User: The target is the ribosomal silencing factor RsfS from Bacillota: MSSKSIEMAHKIANWIEEKKGQNIQILDISELSTLADYFVLASGSSNTQVQSIADFIEEKSAEYKFSLLRKEGYQTGQWILLDYSEVIVHIFQQEEREFYKLEHLWQDAKNIEYPQV
The starting binder is a nanobody: EVQVVESGGGLVQPGGSLRLSCAASGFTFSDDSTNIGWYRQAPGNQHERVAIIYDGGKTAYPDSVKGRFTISRDNAKNTGYLQMNSLKSEDTAVYYCAALVWDGFIGLYWGQGTQVTVSS

Folding the sequences together gives this model.
Amino acid sequence: MSSKSIEMAHKIANWIEEKKGQNIQILDISELSTLADYFVLASGSSNTQVQSIADFIEEKSAEYKFSLLRKEGYQTGQWILLDYSEVIVHIFQQEEREFYKLEHLWQDAKNIEYPQV
Amino acid sequence: EVQVVESGGGLVQPGGSLRLSCAASGFTFSDDSTNIGWYRQAPGNQHERVAIIYDGGKTAYPDSVKGRFTISRDNAKNTGYLQMNSLKSEDTAVYYCAALVWDGFIGLYWGQGTQVTVSS
């Protein structure tokens, strides 16, 4: 677990906020899973906004040379996953029930506080 | 397609034991891509997670079942298990299995539930 991973998670959360993403959370899963150190969760009000948030994250992450390993769910905009290895981003359309289920599955994770407006 | 199906519920007396199974089809369990959780819901109550085994093998239980319930999985049989011992009337609920999969496709799958009734 490096300070780079948490810095990446915070940057991604801020970019989501810039695009008016909602319900933004950073979960520390490093003690629970071998898949990643952090989840960044967020929701958008529509499939199109979810896609727009993901596009913005990709654009900004490329500027910081974060390597995107995998992108899933973009076509529908219901649940988009962006895999940056140590950080995994989940962006849900706000009516998507999988957001609530995913959060419950990982309820042992530490919630990382970050400023919200 | 991809699904999980619970089995092993039934009627049991207080102090008894049951073993629930969570059989997967359409995907294969693995230690580094599959998380399995067990949840329960009694009438009028919210879902409560009673066990999870994470993809790294760590497990967690709430205090209400800790020491009595044990989650495990058998990847060769593509099946997760919940061993429930020293059952109490308060354990009466529908039990659901949930699996989160990261194998070429990401998905969260819930079963239909199996009834567990603890009554004398």
What is the site like?

Model: Numbering each chain sequentially, the target offers a loop at E31 to L35, strands bearing F39, R70, E72, W79, L81 and I88, and helical residues Y100, L102, L105 and W106, with D108 just beyond. Every structure and binding outcome here is computed, not measured.

User: Is Y54->I + A60->R + L108->I in the nanobody bad news for binding?

Model: Yes, predicted binding is worse. Positions 54 and 60 lie in CDR2, and 108 in CDR3. Neither design docks reliably, so contacts cannot explain it. The start remains the reference, the best design so far.

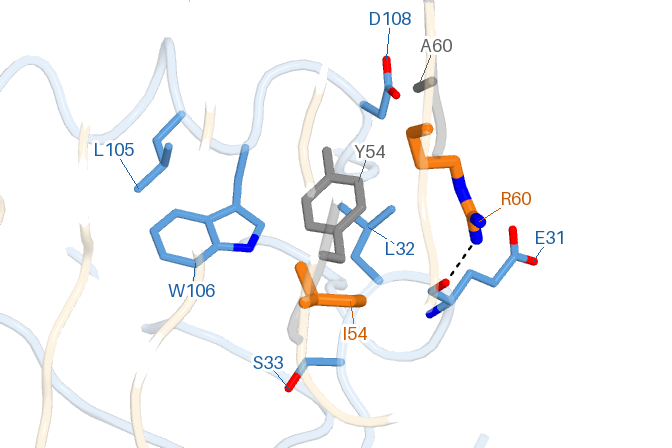
Y54->I + A60->R near target L32, W106 and D108, with old side chains gray, new ones orange and target residues blue. Throughout, dashed lines are the polar contacts of just the one model drawn; some don't hold up in repeat predictions, and the text doesn't count them.

User: Is the Y54->L + W102->G + I106->Y variant a weaker or stronger partner?

Model: Weaker, the prediction says. CDR2 loses a ring, while CDR3 loses one and gains another. No dependable pose emerges to interpret, and the reference stays.

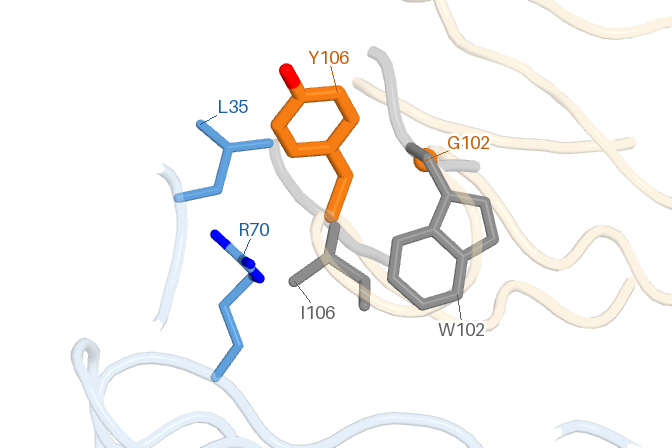
I106->Y + W102->G near target L35 and R70, with the old binder laid onto the new pose.

User: Would D55->Q + G56->W + L108->Y be a gain or a loss?

Model: A predicted loss. CDR2 gives up a charge and a flexible glycine, and CDR3 gains a ring. Placement remains uncertain, leaving the cause unknown, and nothing is kept.

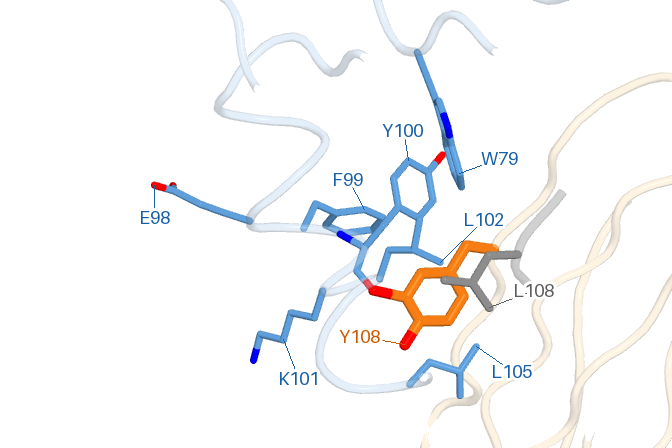
L108->Y near target W79, Y100 and L102.

User: Is L100->F + I106->F bad news?

Model: No, very good news: predicted binding improves greatly, and a confident pose appears. In CDR3, F100 nestles against target L35, F39, L102, L105 and W106. Binder F106 meets target L35, R70, E72, L81 and I88, its backbone hydrogen-bonding to E72. The rings plausibly cover this largely hydrophobic surface better, though neither can be credited alone. This becomes the reference.

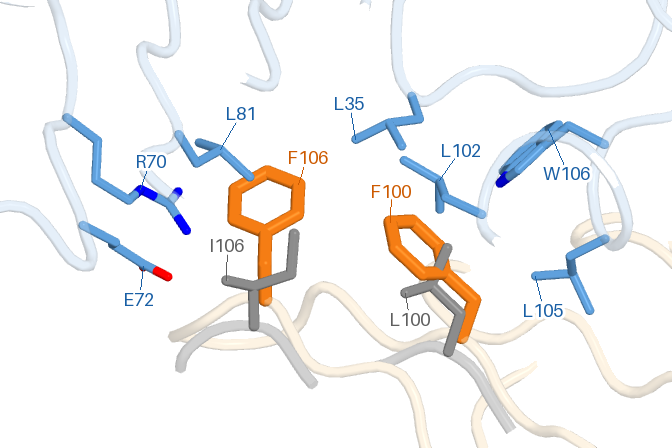
L100->F + I106->F among target L35, E72, L81 and W106.

User: Does Y54->L + F106->G + L108->P make a weaker or stronger partner?

Model: Far weaker in the prediction, with no reliable pose. In the reference, binder Y54 touches target L32 and W106 and hydrogen-bonds to D108, while binder L108 rests on target W79, Y100 and L102. Removing two rings and altering CDR3's flexibility probably undermines that arrangement. The reference stands.

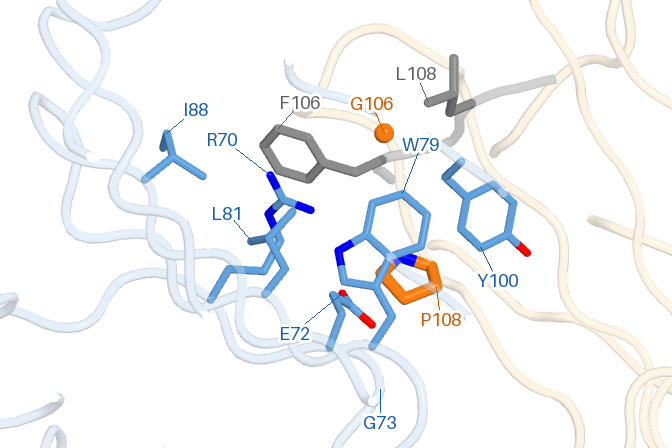
F106->G + L108->P near target E72, W79 and L81.

User: Would I52->T + F106->L + L108->N be a gain or a loss?

Model: Neither, as modelled. CDR2 position 52 only grazes the target either way. Binder L106 settles on target W79 and L81, and binder N108 on target L105. New packing elsewhere, binder D55 on target L35 and binder W102 on target L81, may offset what is lost. The reference is unchanged.

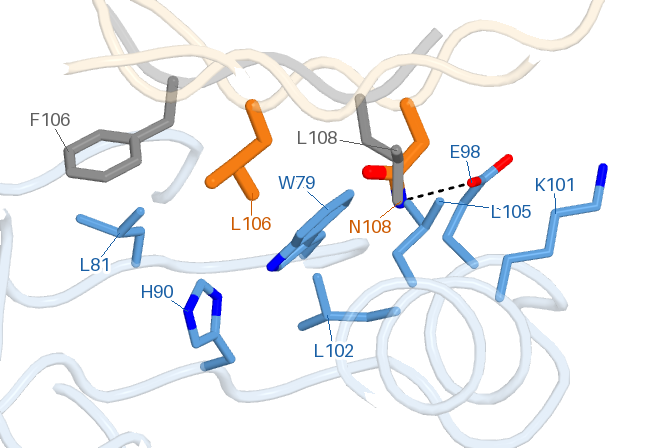
F106->L + L108->N near target W79, L81 and L105.

User: Is N35->T + A60->I + W102->F bad news for binding?

Model: No, predicted binding improves. Binder W102 lies only against target L35, whereas F102 also reaches R70, L81, D83 and I88, suggesting the smaller ring fits the strands better. CDR1 position 35 shifts from target W106 to L105, and binder I60 makes fuller contact with target D108. All three enter the reference, their separate shares unknown.

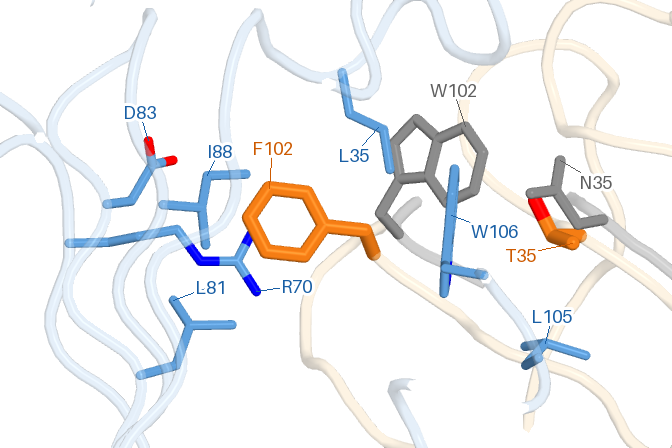
W102->F + N35->T near target L35, R70, L81 and L105.

User: Is the D31->S + Y54->F + G56->S variant weaker or stronger?

Model: Stronger, by prediction. Binder F54 keeps its contact with target L32 and W106 but lacks tyrosine's hydrogen bonds to D108 and the L105 backbone. Binder S56 adds a hydrogen bond to the target's L32 backbone, where glycine only brushes the loop. Position 31 in CDR1 makes no lasting contact. The set carries forward as the reference.

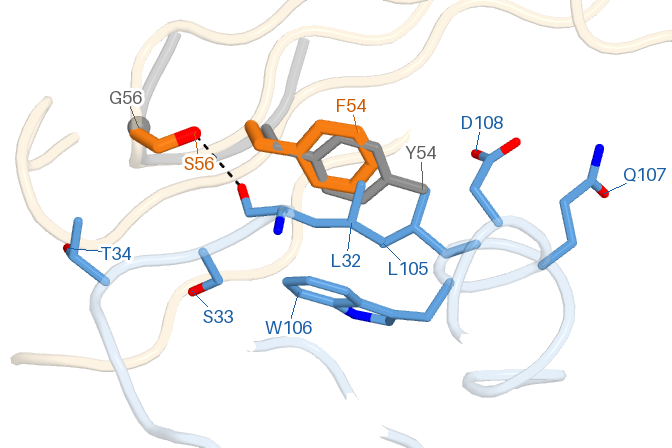
Y54->F + G56->S near target L32, W106 and D108.

User: Would F54->L + F106->Q be a gain or a loss?

Model: A large predicted loss. Binder L54 still touches target L32 and W106, but binder K58 leaves L32. Binder Q106 keeps target E72, W79 and L81 while losing H90. A smaller side chain and a polar amide may cover these patches less well than rings. Neither is kept.

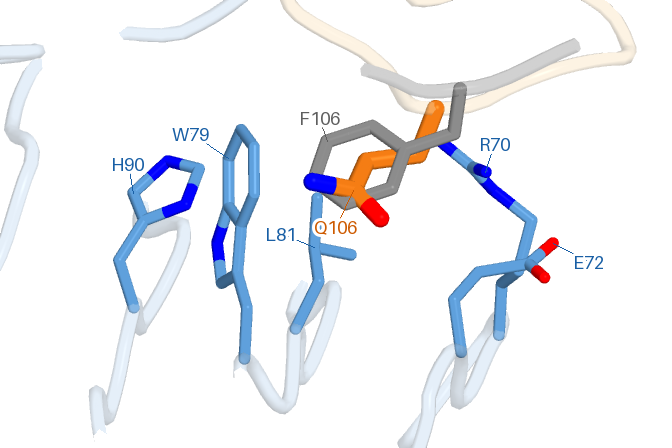
F106->Q near target E72, W79, L81 and H90.

User: Is K58->V + F100->Q + L108->V bad news?

Model: Yes, computed binding is far worse. Binder Q100 touches target L105 and hydrogen-bonds to W106, but gives up F39, W79 and L102. Binder V108 trades target W79, Y100 and L102 for L105, and V58 in CDR2 hardly reaches target L32. The new bond seems poor compensation for so much hydrophobic packing. The reference holds.

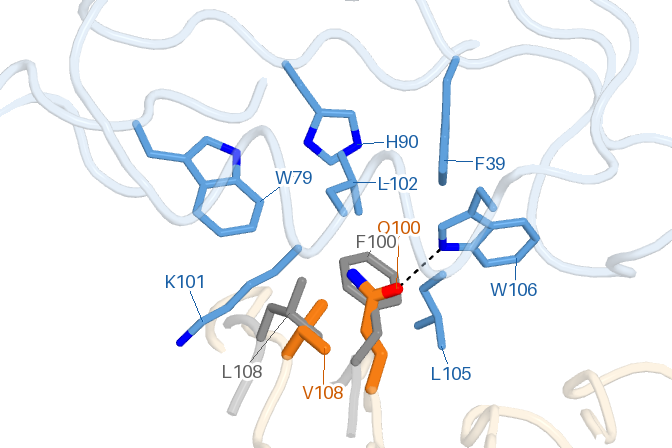
F100->Q + L108->V near target F39, W79, L102 and W106.

User: Does F100->L + F106->V give a weaker or stronger partner?

Model: A much weaker one, as modelled. Binder L100 loses target F39 and W79, binder V106 loses target H90, and binder F102 loses its hold on target R70. Both replacements are hydrophobic, so this round suggests that size and shape matter too. The phenylalanines stay.

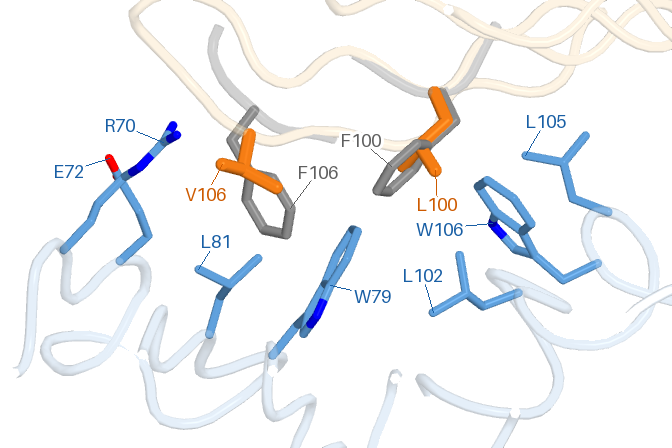
F100->L + F106->V near target W79, L81 and L105.

User: Would I52->W + S56->L + L108->I be a gain or a loss?

Model: A heavy loss is predicted. Binder W52 still meets only target L105, and binder L56 spreads over target L32, S33 and T34. Binder I108 loses target Y100, while binder F100 and F106 lose target F39 and H90, respectively. Extra CDR2 bulk or the altered branching at 108 may shift the fit. The reference remains.

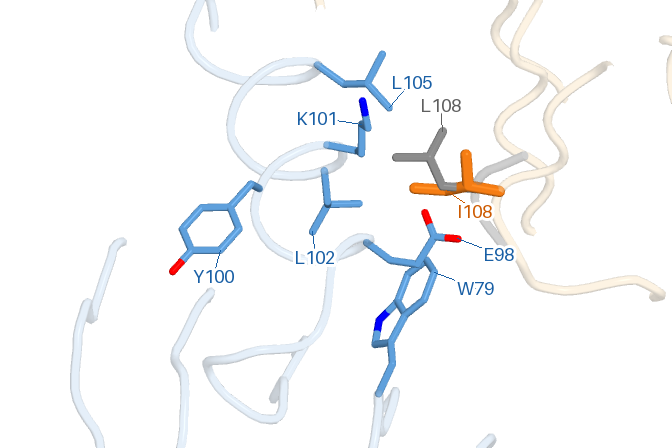
L108->I near target W79, Y100 and L102.

User: Is F54->Y + D103->G + L108->P bad news?

Model: Yes, very bad for predicted binding. Binder Y54 regains its hydrogen bonds, but glycine at CDR3 position 103 removes the salt bridge to target R70, and binder P108 loses target W79. The missing charge pair and a reshaped loop could both contribute. Nothing carries forward.

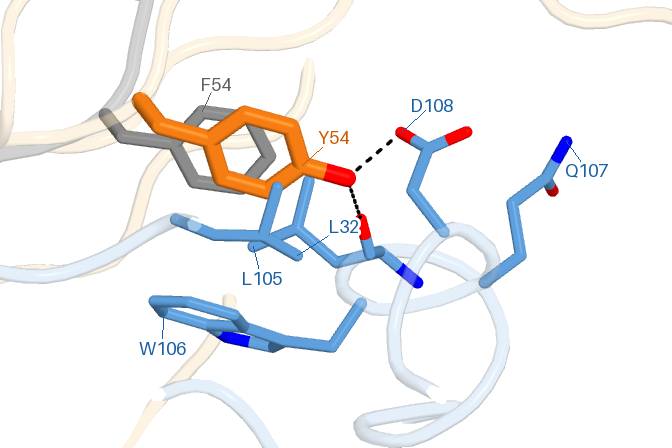
F54->Y near target L32, L105, W106 and D108.

User: Is the S33->M + F54->M variant a weaker or stronger partner?

Model: Far weaker, according to the prediction. Binder M33 in CDR1 makes closer contact with target L35, and binder M54 retains target L32 and W106, so the contacts do not explain the drop. The reference is retained.

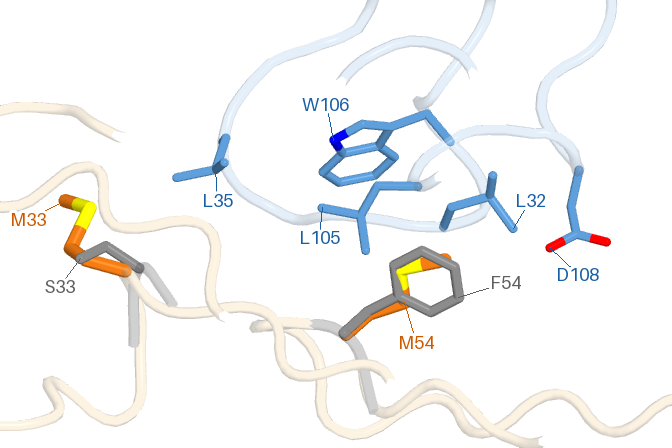
S33->M + F54->M near target L32, L35 and W106.

User: Would S56->Y + F102->Y + F106->I be a gain or a loss?

Model: A large computed loss. Binder Y56 lies along the target loop, bonding to the backbone of E31 instead of L32. Binder Y102 gains a hydrogen bond to target D83 but loses its backbone bond to R70, and binder I106 loses target W79 and H90. The new contacts apparently fail to repay the old, so the reference stays.

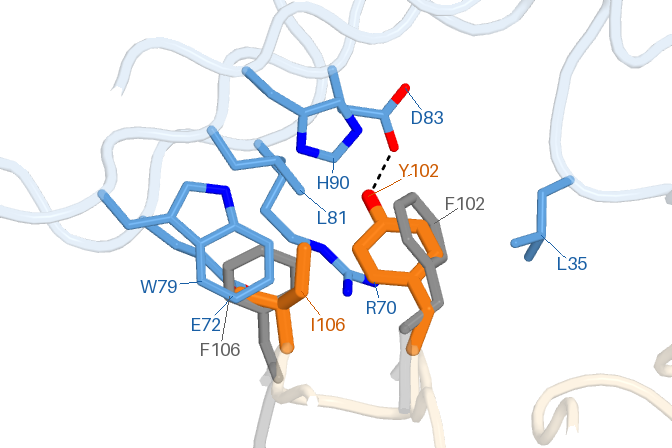
F102->Y + F106->I near target R70, W79, D83 and H90.

User: Is F54->Y + F102->W bad news?

Model: Yes, predicted binding is worse. Binder Y54 again hydrogen-bonds to target D108 and the L105 backbone. Binder W102 gains target F39 and keeps its backbone bond to R70, but no longer packs against that arginine, and binder F106 loses target H90. The larger ring may disturb CDR3, though this round does not isolate it. Neither replacement is kept.

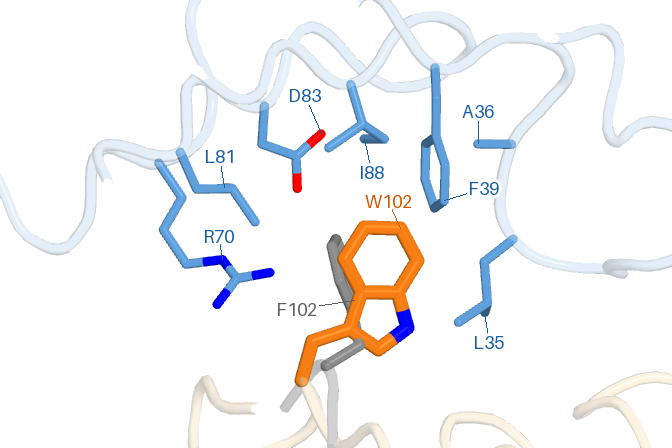
F102->W near target L35, F39, R70 and L81.

User: Which design is best overall?

Model: The reference from round eight, predicted to bind far better than the start: EVQVVESGGGLVQPGGSLRLSCAASGFTFSSDSTTIGWYRQAPGNQHERVAIIFDSGKTIYPDSVKGRFTISRDNAKNTGYLQMNSLKSEDTAVYYCAAFVFDGFFGLYWGQGTQVTVSS
It carries D31->S + N35->T + Y54->F + G56->S + A60->I + L100->F + W102->F + I106->F, and its interface is confidently modelled.

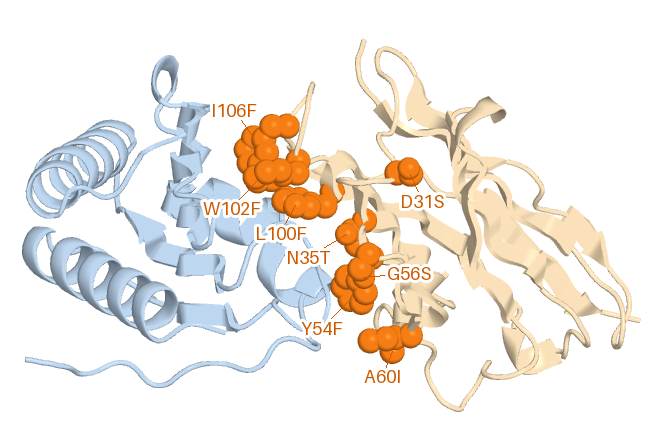
The whole final complex, target pale blue and binder pale orange, with side chains that differ from the start as orange spheres.

User: What does this target want from a binder?

Model: The predictions favor phenylalanines in CDR3: F100 against target F39, W79, L102, L105 and W106; F102 against target L35, R70, L81 and I88; and F106 against target E72, W79, L81 and H90. Beside them, acidic D103 pairs with target R70, and binder L108 covers target W79, Y100 and L102.

In CDR2, they favor F54 against target L32 and W106, with small polar D55 and S56 hydrogen-bonding to the target loop. Framework R49 adds a salt bridge to target D108.

They disfavor combinations that shrink the phenylalanines or make them polar, enlarge binder positions 56 or 102, or bring glycine or proline into CDR3. These lessons come from grouped replacements, and one variant with leucine at 106 and asparagine at 108 holds level, so the preferences may depend on the surrounding residues.